# Shaping a minibinder against a pRiA4b Orf3-like protein

Target sequence: MPAKKSPAKTPAPPVRRYQLKITLVDSNPSIWRQVIVPEDVPLDYVHHIIQLAMGWENDHMHEIVTGTTRANRVRYSVIDPDFGFAENEVLDEEEHTLAEIAPRAKRKFFYEYDFGDGWLHEVVVEKVLPPDPLLKQPLCIAGANACPPEDCGGISGYYRLVDILADPKDPEYEETREWLGKKFDPEAFDCVAANKRLKWIKL

Starting binder, 77 residues: MDLDDPDDVAKVDYLAGFFRARKAEFEAAGRTDKLGLARDFLRELKSSGDPEARRAARSLTKQSEKAFLKALYERVR

The target was a plasmid pRiA4b Orf3-like domain-containing protein from Verrucomicrobiota. Its site, built mostly from loops and strands, combined acidic residues (D59, E63, D80, E112, D114, D151) with hydrophobic ones (M61, F83, F85, F115) and the basic R75. The starting binder met it mainly through helices 2 and 4.

All structures and effects on binding were computed with a model, not measured. Each candidate was made from the template, meaning the best design so far.

## Helices 2 and 4 across the site

The first candidate combined R39L and E65D. Binder R39 had formed salt bridges with target E63 and E112 and rested on F115; binder E65 had touched target H60 and M61. Predicted affinity decreased, and the starting design remained the template. No reliable binding pose emerged. Losing the arginine's charge pairs was a plausible cause, although the shorter aspartate may also have contributed.

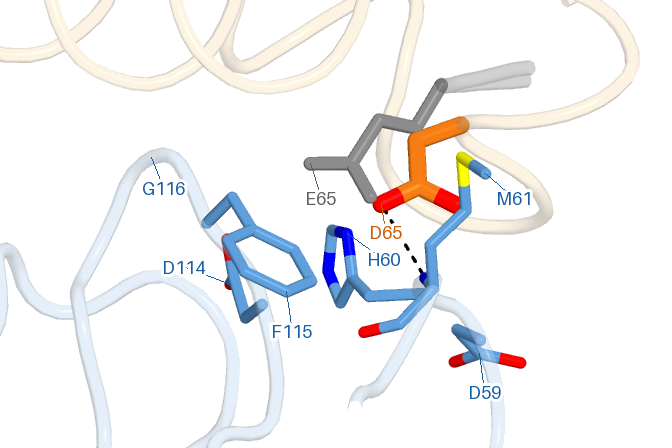
Binder E65D near target H60, M61 and D114, with the old side chain gray, the new one orange and target residues blue. The close-ups each come from a single predicted structure, whose polar contacts are dashed; the discussion ignores those that don't recur across predictions.

Next came G36D and K66Y. Binder G36 had only grazed target R75, while binder K66 had paired with target D80. The modelled interaction got stronger, and this candidate became the template. The aspartate formed salt bridges with target R70, R73 and R75, and the tyrosine lay against target M61, D80, F83 and F85. Charge matching, broader aromatic packing or both could have produced the gain.

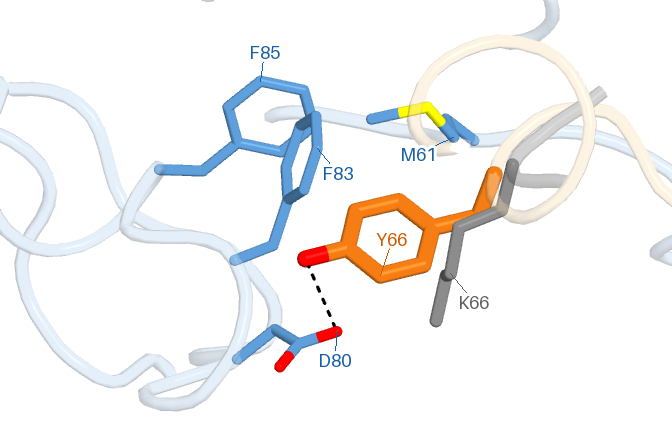
Binder K66Y with target M61, D80, F83 and F85.

Q63P and E65P altered the entry to helix 4, where the loop glutamine had touched target D59 and the glutamate had hydrogen-bonded to the backbone of target M61. Predicted affinity fell sharply, and the pair was dropped. The model could not place this binder with confidence. Two closely spaced prolines may have overconstrained the junction, which said little about either alone.

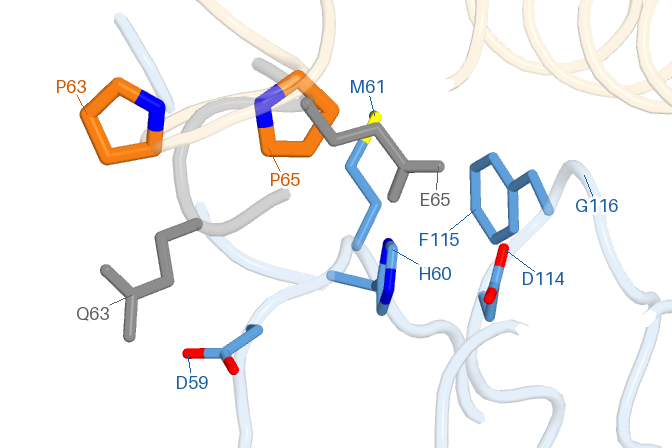
Binder Q63P and E65P beside target D59, H60 and M61.

## Along helix 2

L35V shortened a leucine that had contacted target R75, F85 and V90, and K46T removed a lysine paired with target D114. The modelled interaction weakened, so the template stood. Valine kept target R75 and F85 but missed V90, while threonine hydrogen-bonded to the backbone of target G116. Binder K70 also lost its salt bridge to target D80. Reduced hydrophobic reach at position 35 was one likely cost.

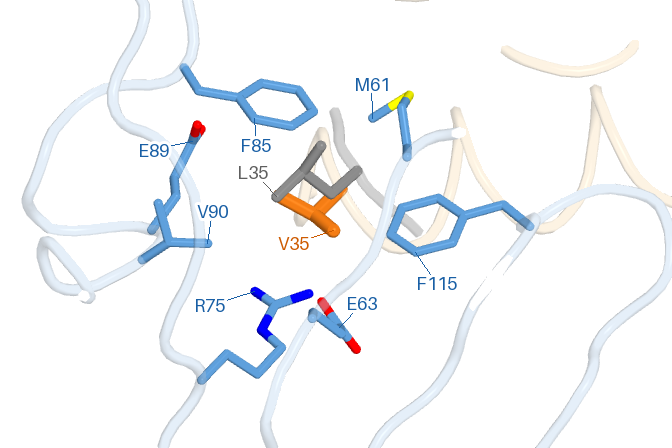
Binder L35V among target R75, F85, V90 and F115.

Another candidate changed the same leucine, as L35T, together with D33Y. The aspartate had paired with target R73 and R75, close to the like-charged E89. Predicted affinity decreased, and neither replacement was kept. Tyrosine leaned on target E89, and threonine touched target F115 in place of the leucine's partners. These contacts apparently did not repay the lost salt bridges and packing.

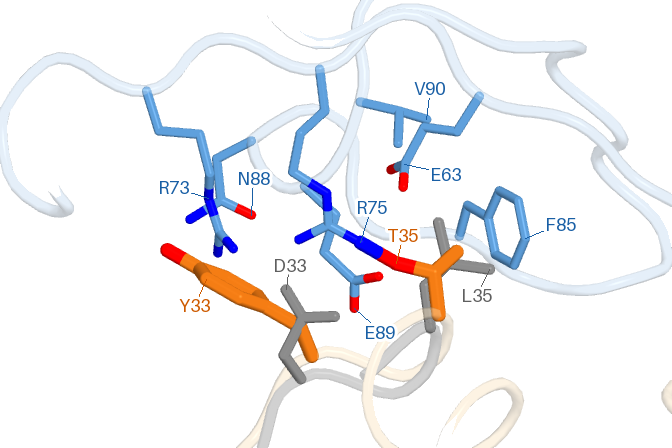
Binder D33Y and L35T with target R73, R75, F85, E89 and V90.

## Charge pairs and the helix 4 face

R43E was tried with Y73I. Binder R43 had engaged target E112 and the F115 backbone; binder Y73 had lain against target F83 and F85. The modelled interaction became much weaker, and the candidate was set aside without a dependable pose. Glutamate probably repelled target E112, and isoleucine may have fitted the phenylalanines less well than a flat ring.

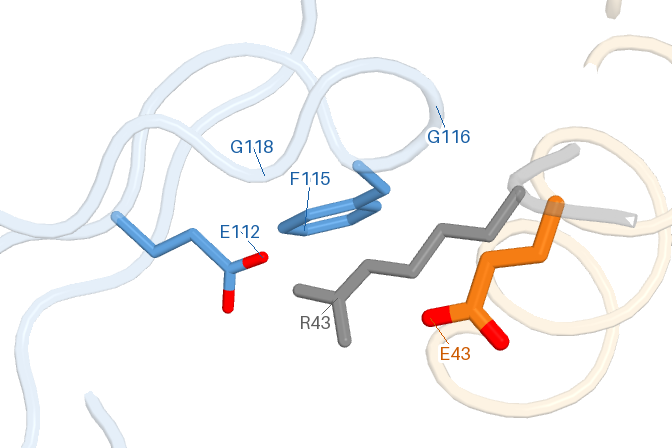
Binder R43E near target E112, F115 and G116.

R39M and K70W replaced the arginine bridging target E63 and E112 and a lysine that had paired with target D80 and touched F83. A large drop in predicted affinity left the template unchanged. The new contacts could not be established, but neither neutral side chain could have formed the old salt bridges, a likely handicap on this acidic surface.

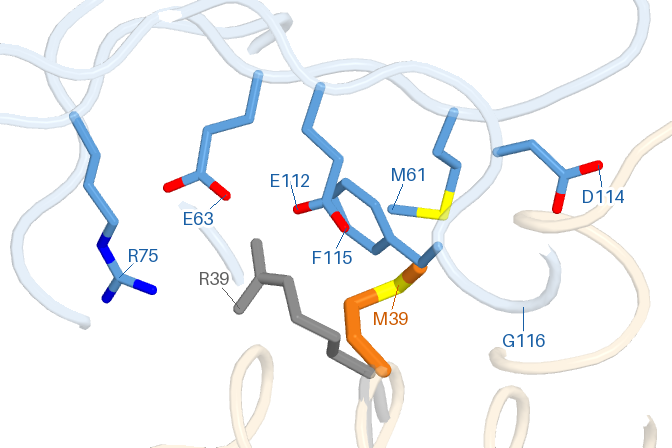
Binder R39M, overlaid on the template's pose, with target E63, E112 and F115.

D36W and L69W put tryptophans where aspartate had met target R70, R73 and R75 and leucine had touched target M61. Predicted affinity decreased steeply, and both were discarded. With no trustworthy pose, lost charge pairing and crowding by the large rings remained possible explanations.

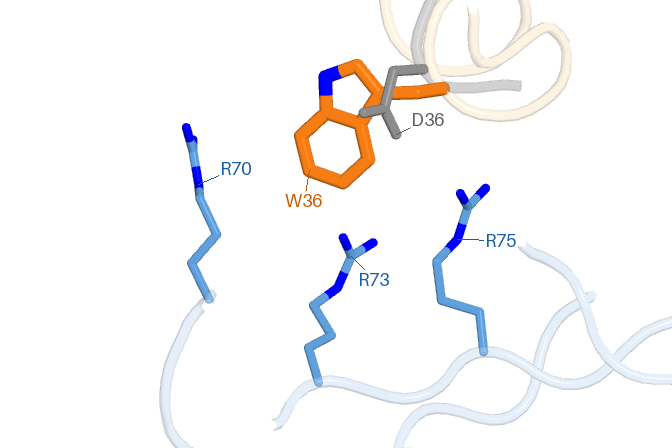
Binder D36W beside target R70, R73 and R75.

## Around target H60, M61 and F85

E65P returned, this time with L69M. Both old residues had touched target M61, and the glutamate had also contacted target H60 and sat near the acidic D114. The modelled interaction strengthened, and both replacements were carried forward. Proline rested on target D59 and H60, methionine kept the M61 contact, and binder Q63 gained a hydrogen bond to the backbone of target E57. Proline often suits a helix's first turn, and here it may also have relieved charge repulsion. The earlier double-proline result therefore seemed to reflect Q63P or that particular combination.

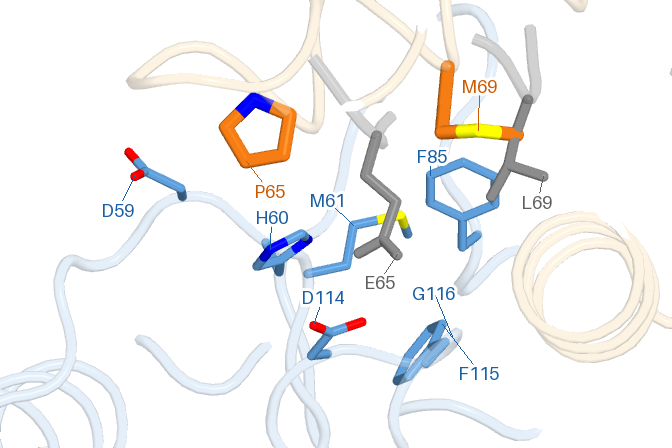
Binder E65P and L69M with target D59, H60, M61 and D114.

L42V and P65S followed, changing a leucine against target F115 and the proline against target D59 and H60. The modelled interaction was far weaker, so the template was retained. No convincing pose was found. Valine may have fallen short of the phenylalanine, and serine may have loosened the start of helix 4.

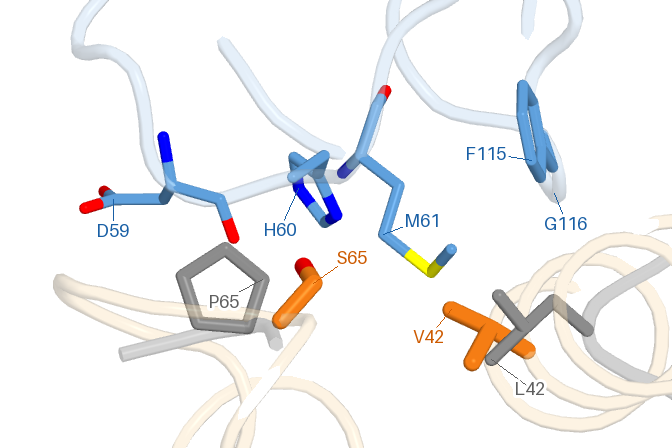
Binder L42V and P65S, overlaid on the template's pose, near target D59, H60 and F115.

K34P was paired with T61Q. Binder K34 had touched target F85, whereas binder T61 had scarcely reached target D59 and H60. Predicted affinity increased, making this the template. Proline preserved the contact with target F85, and glutamine hydrogen-bonded to target H60. The longer polar side chain, a stiffer start to helix 2, or both may have helped.

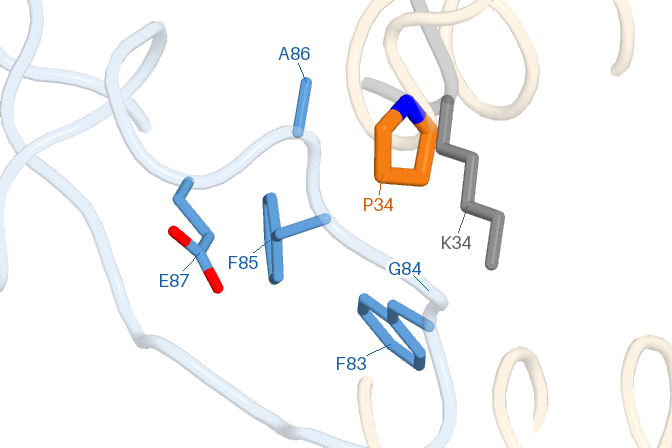
Binder K34P beside target F83, F85 and A86.

## Helix 2 and its preceding loop

L35D and R43T replaced the leucine lying among target F85, V90 and F115 and the arginine paired with target E112. Predicted affinity dropped heavily, and the candidate was not kept. Its placement was uncertain, but putting a carboxylate among hydrophobic groups while removing a salt bridge was probably costly.

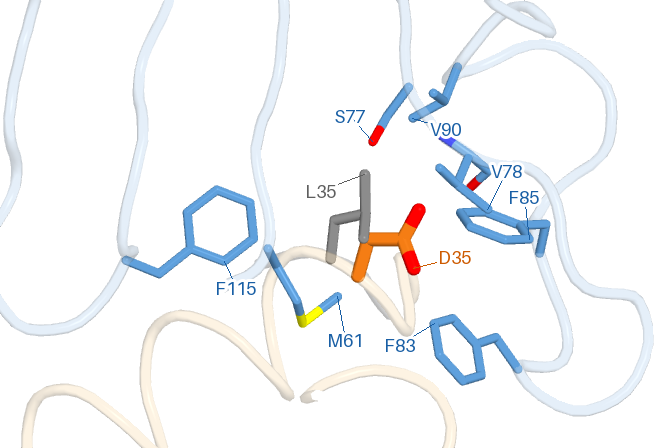
Binder L35D, overlaid on the template's pose, among target F85, V90 and F115.

D33R and D36Y changed aspartates that had both paired with target R75. The modelled interaction weakened greatly, and the template stayed. Although no pose was reliable enough to interpret, the replacements presumably left target R75 without its acidic partners and facing another positive charge.

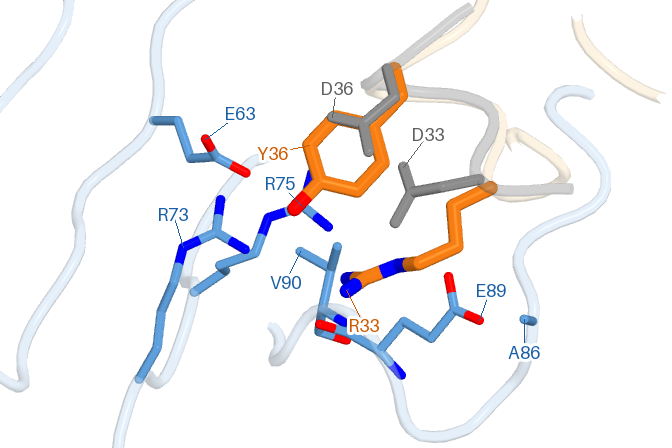
Binder D33R and D36Y, overlaid on the template's pose, with target R73, R75 and E89.

## The edges at target F83 and G116

F26Y added a hydroxyl to a helix 1 residue with no persistent target contact, and Y73F removed one from the ring touching target F83. Predicted affinity went down, and neither was adopted. Binder Y26 still made no lasting contact, and binder F73 still met target F83. Elsewhere, binder Q61 lost its hydrogen bond to target H60, and binder Q63 and P65 lost contacts with target D59. The local contacts did not explain those shifts.

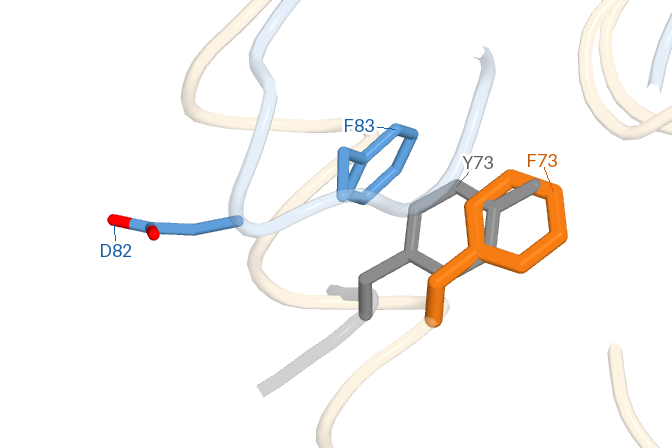
Binder Y73F next to target D82 and F83.

K46Y came with R54I. The lysine had touched target G116 and, in this template, paired with target D117; the helix 3 arginine had lacked a consistent target partner. The modelled interaction grew stronger, and both replacements were kept. Tyrosine lay on target G116, while isoleucine found no regular partner. Binder R58 gained a salt bridge with target D117 and a hydrogen bond to the D151 backbone, and binder Q61 settled against target H60. The benefit may thus have been partly indirect.

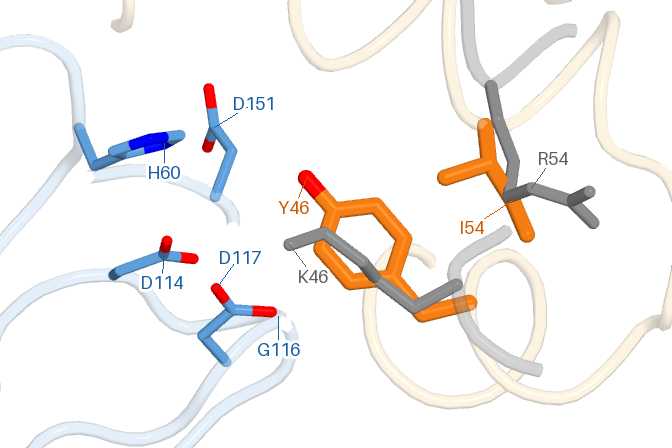
Binder K46Y and R54I with target H60, G116, D117 and D151.

## The whole interface

That last candidate was the best overall, with predicted affinity far above that of the starting design. It carried K34P, G36D, K46Y, R54I, T61Q, E65P, K66Y and L69M.

Final binder: MDLDDPDDVAKVDYLAGFFRARKAEFEAAGRTDPLDLARDFLRELYSSGDPEAIRAARSLQKQSPYAFMKALYERVR

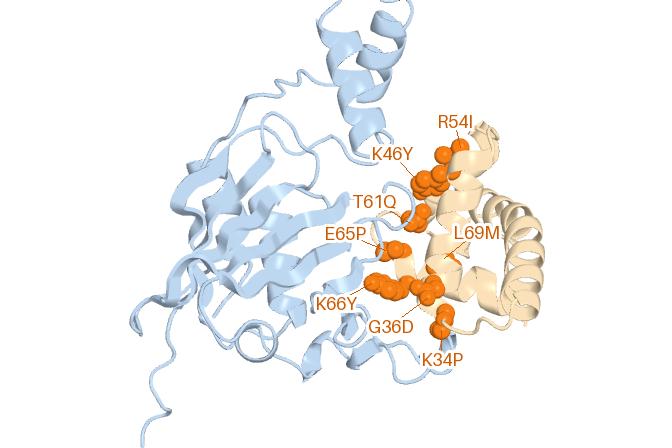
The final complex, with the target pale blue, the binder pale orange and side chains that differ from the start as orange spheres.

Because replacements came in pairs, preferences at single positions remained inferences. Along helix 2 and its preceding loop, the predictions favored matching local charge: aspartates at binder positions 33 and 36 for target R75, and arginines at 39 and 43 for the target's E63 and E112 patch. Alongside these, they favored leucines at binder 35 and 42 for the hydrophobic surface around target V90 and F115. Binder position 46 accepted a tyrosine over target G116.

On helix 4, the favored design placed Y66, M69 and Y73 across target M61 and F83, with binder K70 opposite target D80. Binder R58, Q61 and Q63 supplied polar contacts to the target's loops, and prolines suited the helix starts at 34 and 65.

The predictions argued against candidates that neutralized or reversed the charges at binder 33, 36, 39 and 43, put shorter or polar residues in place of the leucines at 35 and 42, introduced tryptophan at 36, 69 or 70, or combined prolines at 63 and 65.